# Mutations in a minibinder against a putative plant RNA polymerase

The target was a putative DNA-directed RNA polymerase from Pentapetalae, or possibly one domain of it. Its site was largely helical, with aromatic and aliphatic side chains interspersed with polar and charged ones.

Target sequence: MSGEEEENAAELKIGDEFLKAKCLMNCEVSLILEHKYEQLQQSSDDAMNQVSQVFEKSLQYVKRFSRYKNPDAVRQVREILARYQLAEFELCVLGNLCPETVEEAIAMVPSIKTRGRAQDDEAIEKMLNDLSLIKKFE

Starting minibinder, 63 residues: MSAEEIIRRARQAAKDGDLEYFYQLTVDAMESPELSNQEKGIILVATPRIVMEYMEEQERMNN

This is the structural model for those sequences.
């Protein structure tokens, strides 16, 4: 009887639109907001003051939870993750949390091992190794 | 508190313009021992979208 909410909590529903929509990693949002911030700096100082508190809080948040800072690194991370037939949500969780081991990645995103997926542990390990090289040389 | 409820409260905080509470909700969630890594991942994917939607709405209202 209590299983309805427990079952839903274990298989968290974030809405079908989130699963189908393009997701952005925090590092990607950070670049978007930094670009907008630079555009405001090229505008008048009054425009900067009116928006700056909202931008600063938003940027503080996404930078805090961004694991990659360099724009080229962010692009490479998305390109690497895109090779592995991940749903957009799965891609974004991995890019945000940056697991070091296959076990951590599966704990974060169990759905990558769901029936019908072609992801085995060796493929996941190669993905994680490729990401670690990006982080090392960022 | 469930990831769904945290996201709901974060969305409401953003609608209210209370970005400090929005930030605190998400930091507290990431530090919570009661949330799984999967739940934390869901929160981290949903909350930047809430920020982007809030920023877009603010721009629209200013015009």

All structures and outcomes described here reflect a computational prediction of the interface, and none was measured in a laboratory. Each step mutated the parent, meaning the best design so far, and was compared with it. Mutations were carried forward only where stated.

## Proline 48 to histidine

Binder Pro48 rested against target Asn26 and Val29. Replacing it with histidine decreased predicted affinity. The mutant could not be placed on the target with confidence, so a poor fit of the larger ring is only a possible explanation.

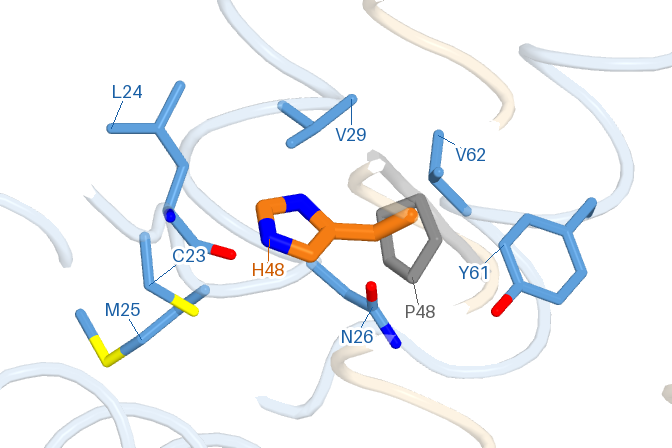
Proline 48 (gray) to histidine (orange), with target residues including Asn26 and Val29 in blue. In every panel, a dashed line is a polar contact in that particular model; a bond that most other predictions lack is treated as absent in the text.

## Asparagine 37 to leucine

Binder Asn37 lay against target Met108. Mutation to leucine brought a predicted gain and was carried forward. Leucine kept that contact, probably suiting the nonpolar methionine better than an amide did, and the backbone of binder Leu44 gained a hydrogen bond to target Asn26.

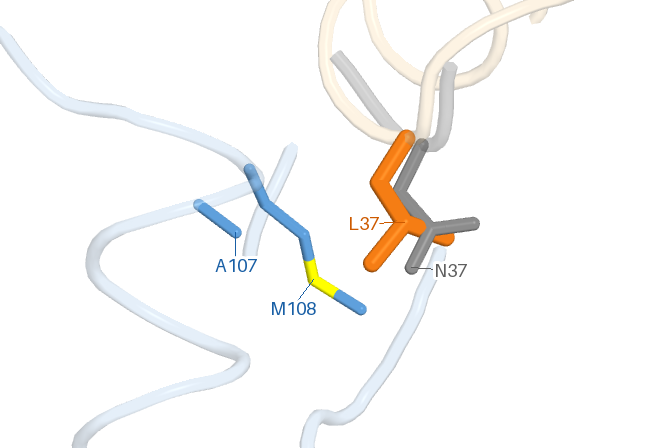
Asparagine 37 to leucine, with target Ala107 and Met108.

## Valine 51 to isoleucine

Binder Val51, which touched target Ser58 and Tyr61, became isoleucine. Predicted affinity increased, and this variant became the parent. Ile51 retained only Ser58, and binder Asn62 reached the target's own Val51, although binder Glu20 lost its salt bridge to target Lys57. The added carbon may have filled space better, but the contacts give no clear explanation.

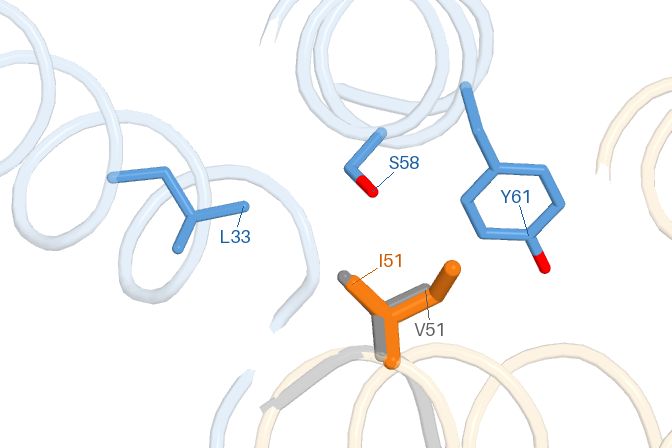
Valine 51 to isoleucine, with target Leu33, Ser58 and Tyr61.

## Leucine 19 to glycine

In the parent, binder Leu19 leaned on target Lys57. Glycine here produced a large predicted gain and was retained. The backbones of binder Gly19 and Glu20 now hydrogen-bonded to target Gln53, Glu20 recovered its salt bridge, and binder Tyr23 hydrogen-bonded to target Arg64. Removing the side chain plausibly let the backbone approach the target, outweighing some lost packing elsewhere.

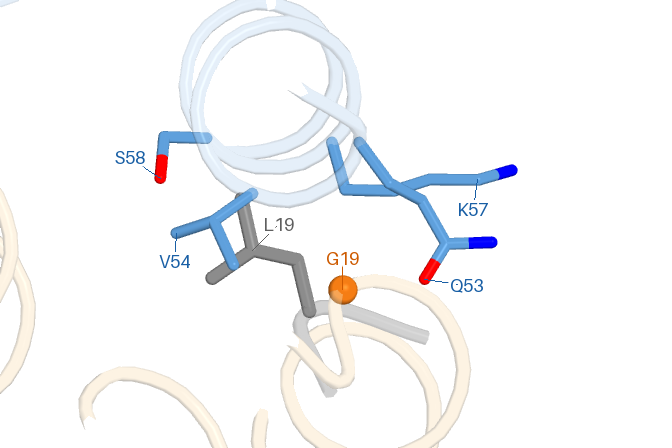
Leucine 19 to glycine, with target Gln53, Val54 and Lys57.

## Glutamine 38 to histidine

Binder Gln38 only grazed target Ala107, Met108 and Pro110. With histidine, predicted affinity stayed about the same. The ring met target Leu12 and Pro110 and hydrogen-bonded to the Met108 backbone, so extra contacts alone did not ensure a gain.

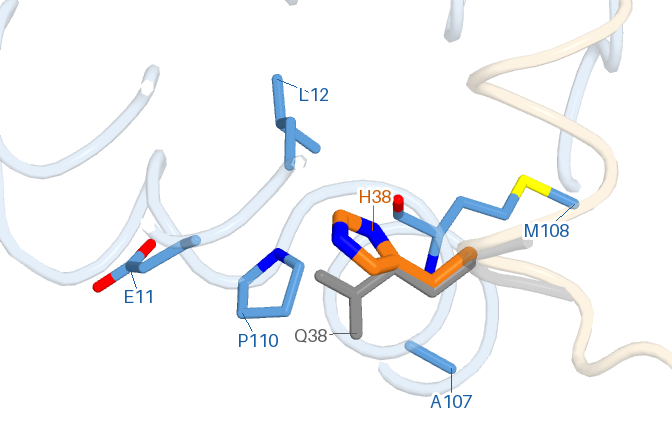
Glutamine 38 to histidine, with target Leu12, Met108 and Pro110.

## Isoleucine 7 to tryptophan and methionine 52 to tyrosine

Binder Ile7 touched target Ile14, while binder Met52 lay against target Leu24, Val29 and Ile32. Changing them to tryptophan and tyrosine, respectively, caused a large predicted loss. Trp7 still reached Ile14, but Tyr52 kept only Leu24. A rigid ring may follow this patch less well than flexible methionine, although neither mutation was tested alone.

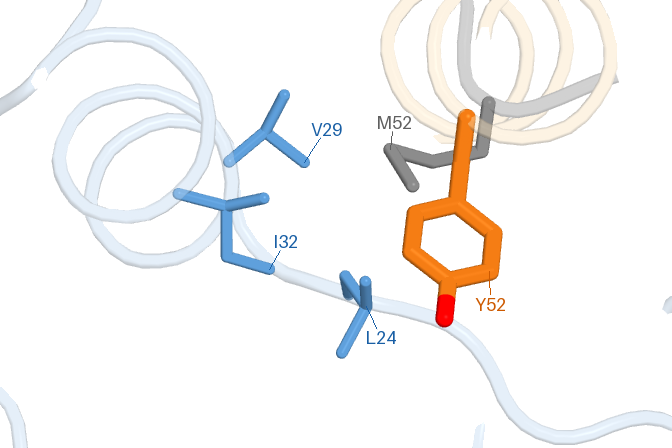
Methionine 52 to tyrosine, with target Leu24, Val29 and Ile32.

## Glutamate 59 to aspartate

Binder Glu59 formed a salt bridge with target Lys36. Shortening it to aspartate left predicted affinity essentially unchanged. The bridge persisted, suggesting that either length could present the charge.

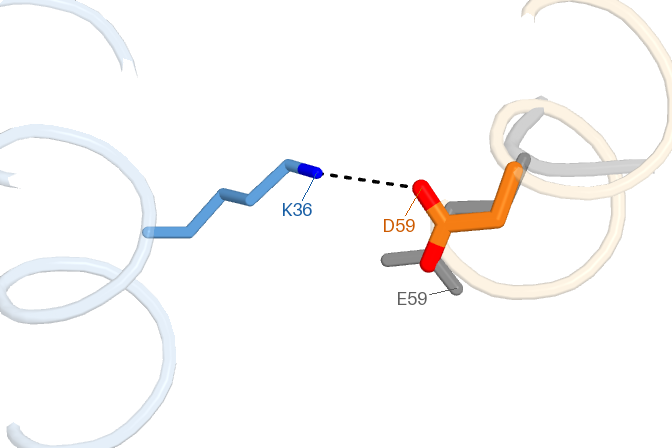
Glutamate 59 to aspartate, with target Lys36.

## Glutamine 38 to methionine

Binder Gln38, in glancing contact with target Ala107, Met108 and Pro110, became methionine. No clear predicted change followed. Met38 settled against Pro110, but this nonpolar contact apparently added little.

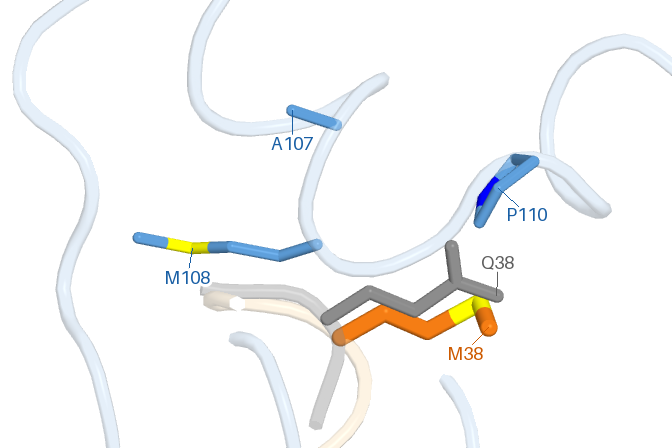
Glutamine 38 to methionine, with target Ala107, Met108 and Pro110.

## Isoleucine 42 to lysine

Binder Ile42 packed against target Ile14. The lysine variant roughly matched the parent in predicted affinity. Lys42 found no consistent partner on the target, which suggests that the original contact was dispensable.

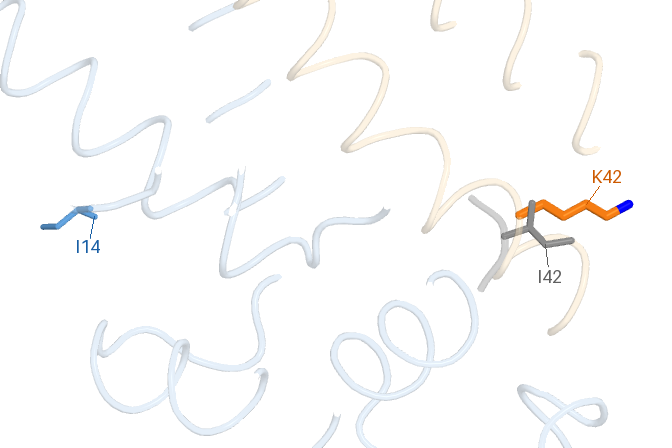
Isoleucine 42 to lysine, with target Ile14.

## Glutamate 20 to tyrosine

Binder Glu20 lay against target Gln53 and Lys57, with a backbone hydrogen bond to the former and a salt bridge to the latter. Predicted affinity held steady on mutation to tyrosine. Of these contacts only the bridge disappeared, implying that the charge was not essential.

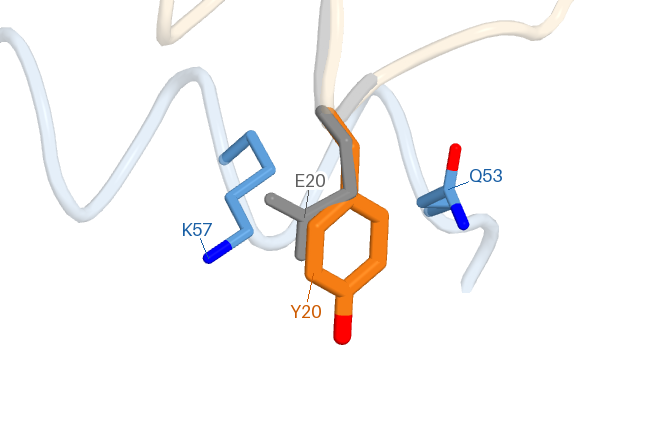
Glutamate 20 to tyrosine, with target Gln53 and Lys57.

## Leucine 37 to threonine

Threonine replaced binder Leu37, which contacted target Met108. The step was about neutral for predicted affinity. Thr37 preserved the contact, perhaps because its methyl group offered nonpolar surface that asparagine had lacked.

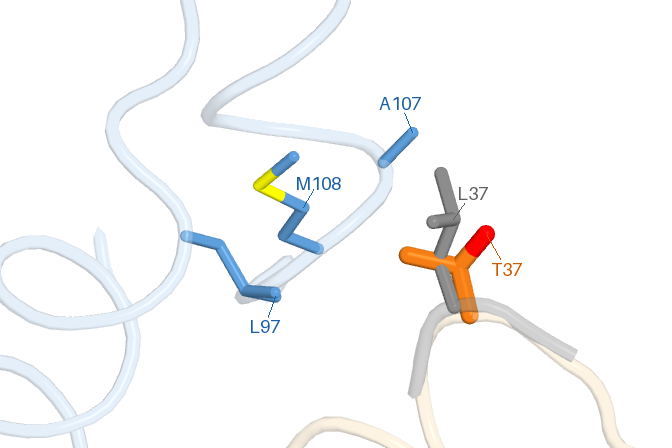
Leucine 37 to threonine, with target Leu97, Ala107 and Met108.

## Alanine 14 to valine

Binder Ala14 scarcely reached target Val54. Enlarging it to valine made little difference to predicted affinity. Val14 made fuller contact with Val54, apparently at a spot where more packing mattered little.

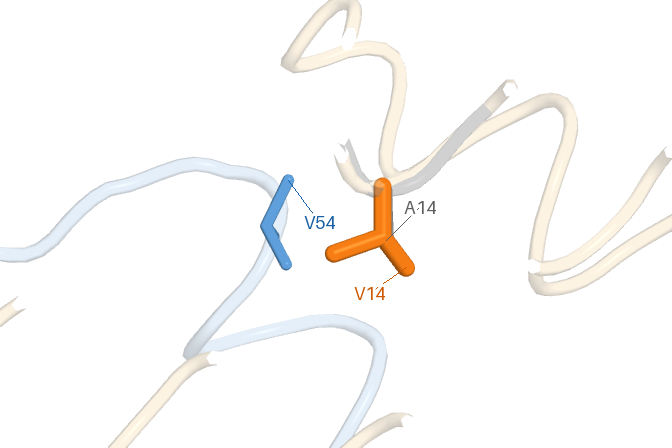
Alanine 14 to valine, with target Val54.

## Glutamine 38 to serine and leucine 44 to tyrosine

Binder Gln38 skimmed target Ala107, Met108 and Pro110, while binder Leu44 touched target Asn96 and Leu97, its backbone hydrogen-bonding to Asn96. With serine and tyrosine in their respective places, predicted affinity decreased. Ser38 no longer reached Pro110, whereas Tyr44 kept leucine's contacts and added target Phe65. The earlier tolerance at position 38 casts suspicion on the bulky tyrosine, but its effect was not isolated.

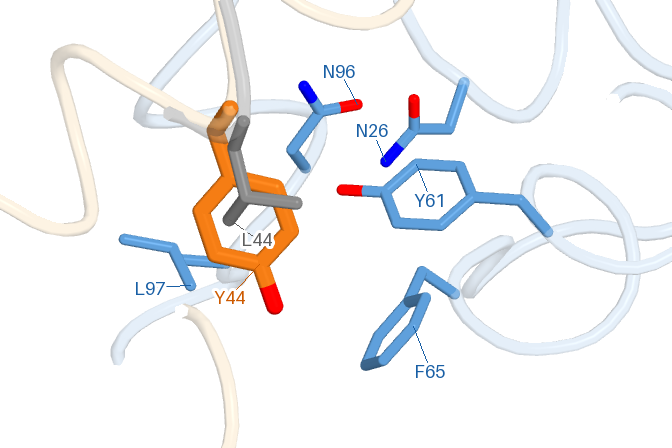
Leucine 44 to tyrosine, with target Phe65, Asn96 and Leu97.

## Isoleucine 51 to leucine

Binder Ile51, now seated against target Leu33 and Ser58, was exchanged for its isomer leucine. Predicted affinity decreased sharply. Leu51 traded Leu33 for target Tyr61, and binder Glu20 lost its backbone hydrogen bond to target Gln53. Because valine and isoleucine both branch next to the backbone, the site may prefer that shape, with isoleucine filling it better.

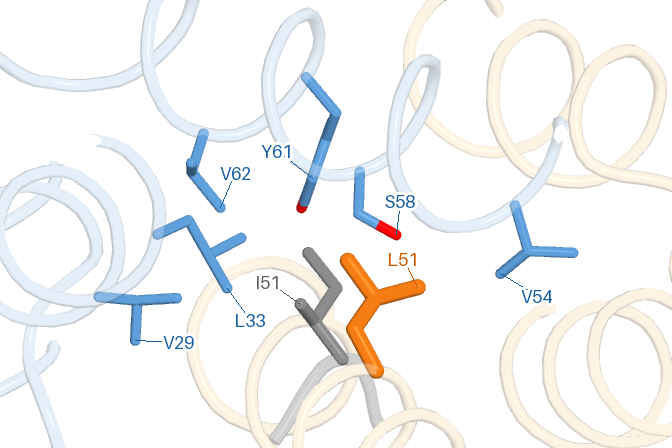
Isoleucine 51 to leucine, with target Leu33, Ser58 and Tyr61.

## Threonine 26 to leucine

Binder Thr26 sat against target Tyr61. Leucine brought neither a clear predicted gain nor a loss. It touched the same ring, which seemed to accept either neighbor.

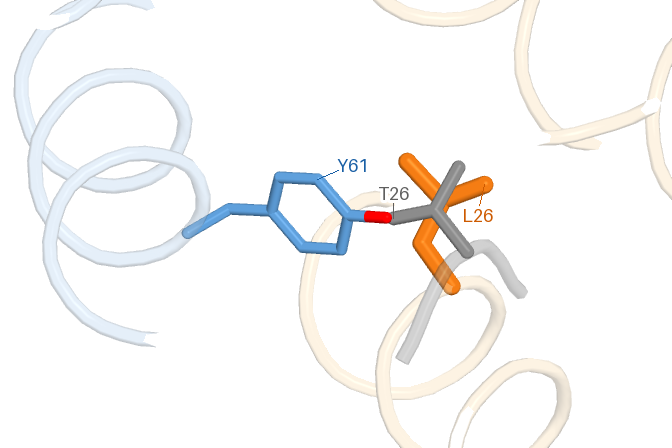
Threonine 26 to leucine, with target Tyr61.

## Glycine 19 to tryptophan and glycine 41 to valine

Binder Gly19 hydrogen-bonded through its backbone to target Gln53, and binder Gly41 lightly brushed target Val93 and Leu97. Introducing tryptophan and valine, respectively, led to a large predicted loss. Trp19 met target Val54 and Lys57, and Val41 pressed against Val93 and Leu97, but hydrogen bonds to target Ser52, Gln53 and Arg64 vanished. Added bulk at either position, or both, may have held the binder away from these polar partners.

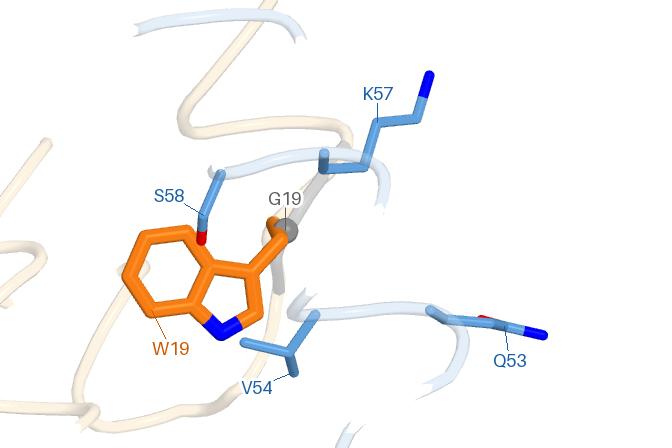
Glycine 19 to tryptophan, with target Gln53, Val54 and Lys57.

## Proline 33 to glycine and arginine 49 to aspartate

Binder Pro33, in a loop, had no stable target contact, and binder Arg49 only just reached target Glu17. With glycine and aspartate in their respective places, predicted affinity increased, and both were kept. Neither new residue consistently touched the target, but binder Leu44 regained its backbone hydrogen bond to target Asn26 and packed against target Phe65, while binder Pro48 again met Asn26. A looser loop or the altered charge may have repositioned the third helix, although their contributions cannot be separated.

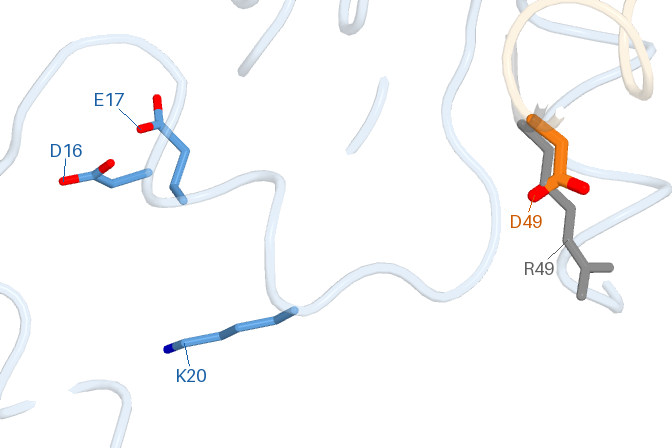
Arginine 49 to aspartate, with target Asp16, Glu17 and Lys20.

## The resulting design and the target's preferences

The best design combined leucine 19 to glycine, proline 33 to glycine, asparagine 37 to leucine, arginine 49 to aspartate and valine 51 to isoleucine. It showed a large predicted gain over the start, with a confidently modelled interface.

Final sequence: MSAEEIIRRARQAAKDGDGEYFYQLTVDAMESGELSLQEKGIILVATPDIIMEYMEEQERMNN

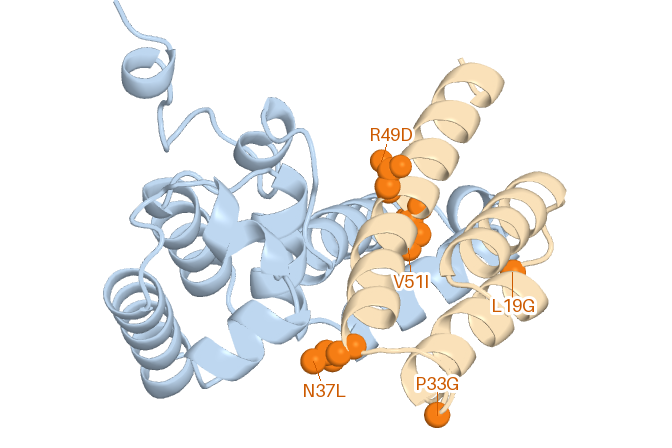
The final complex, with the target pale blue, the binder pale orange and side chains that differ from the start as orange spheres.

The predictions favored an interface carried by the binder's second and third helices. On the second, Tyr23, Thr26, Val27 and Met30 covered the target patch around Tyr61 and Phe65. On the third, Leu44 and Val45 met the target helix spanning Phe89 to Leu97, while Pro48, Ile51, Met52 and Met55 covered the nonpolar surface around target Val29 and Leu33. Acidic binder residues 20, 31 and 59 paired with target Lys57, Arg64 and Lys36, though the first pairing appeared optional.

Within the binder, the predictions favored glycine at 19 for close backbone hydrogen bonding, isoleucine at 51, proline at 48, and leucine or threonine at 37, with glycine 33 and aspartate 49 supported only as a pair. Positions 14, 20, 26, 38, 42 and 59 tolerated the single mutations tried. The predictions argued against histidine at 48 and leucine at 51 and, on the less certain evidence of paired mutations, against added bulk at 7, 19, 41, 44 and 52.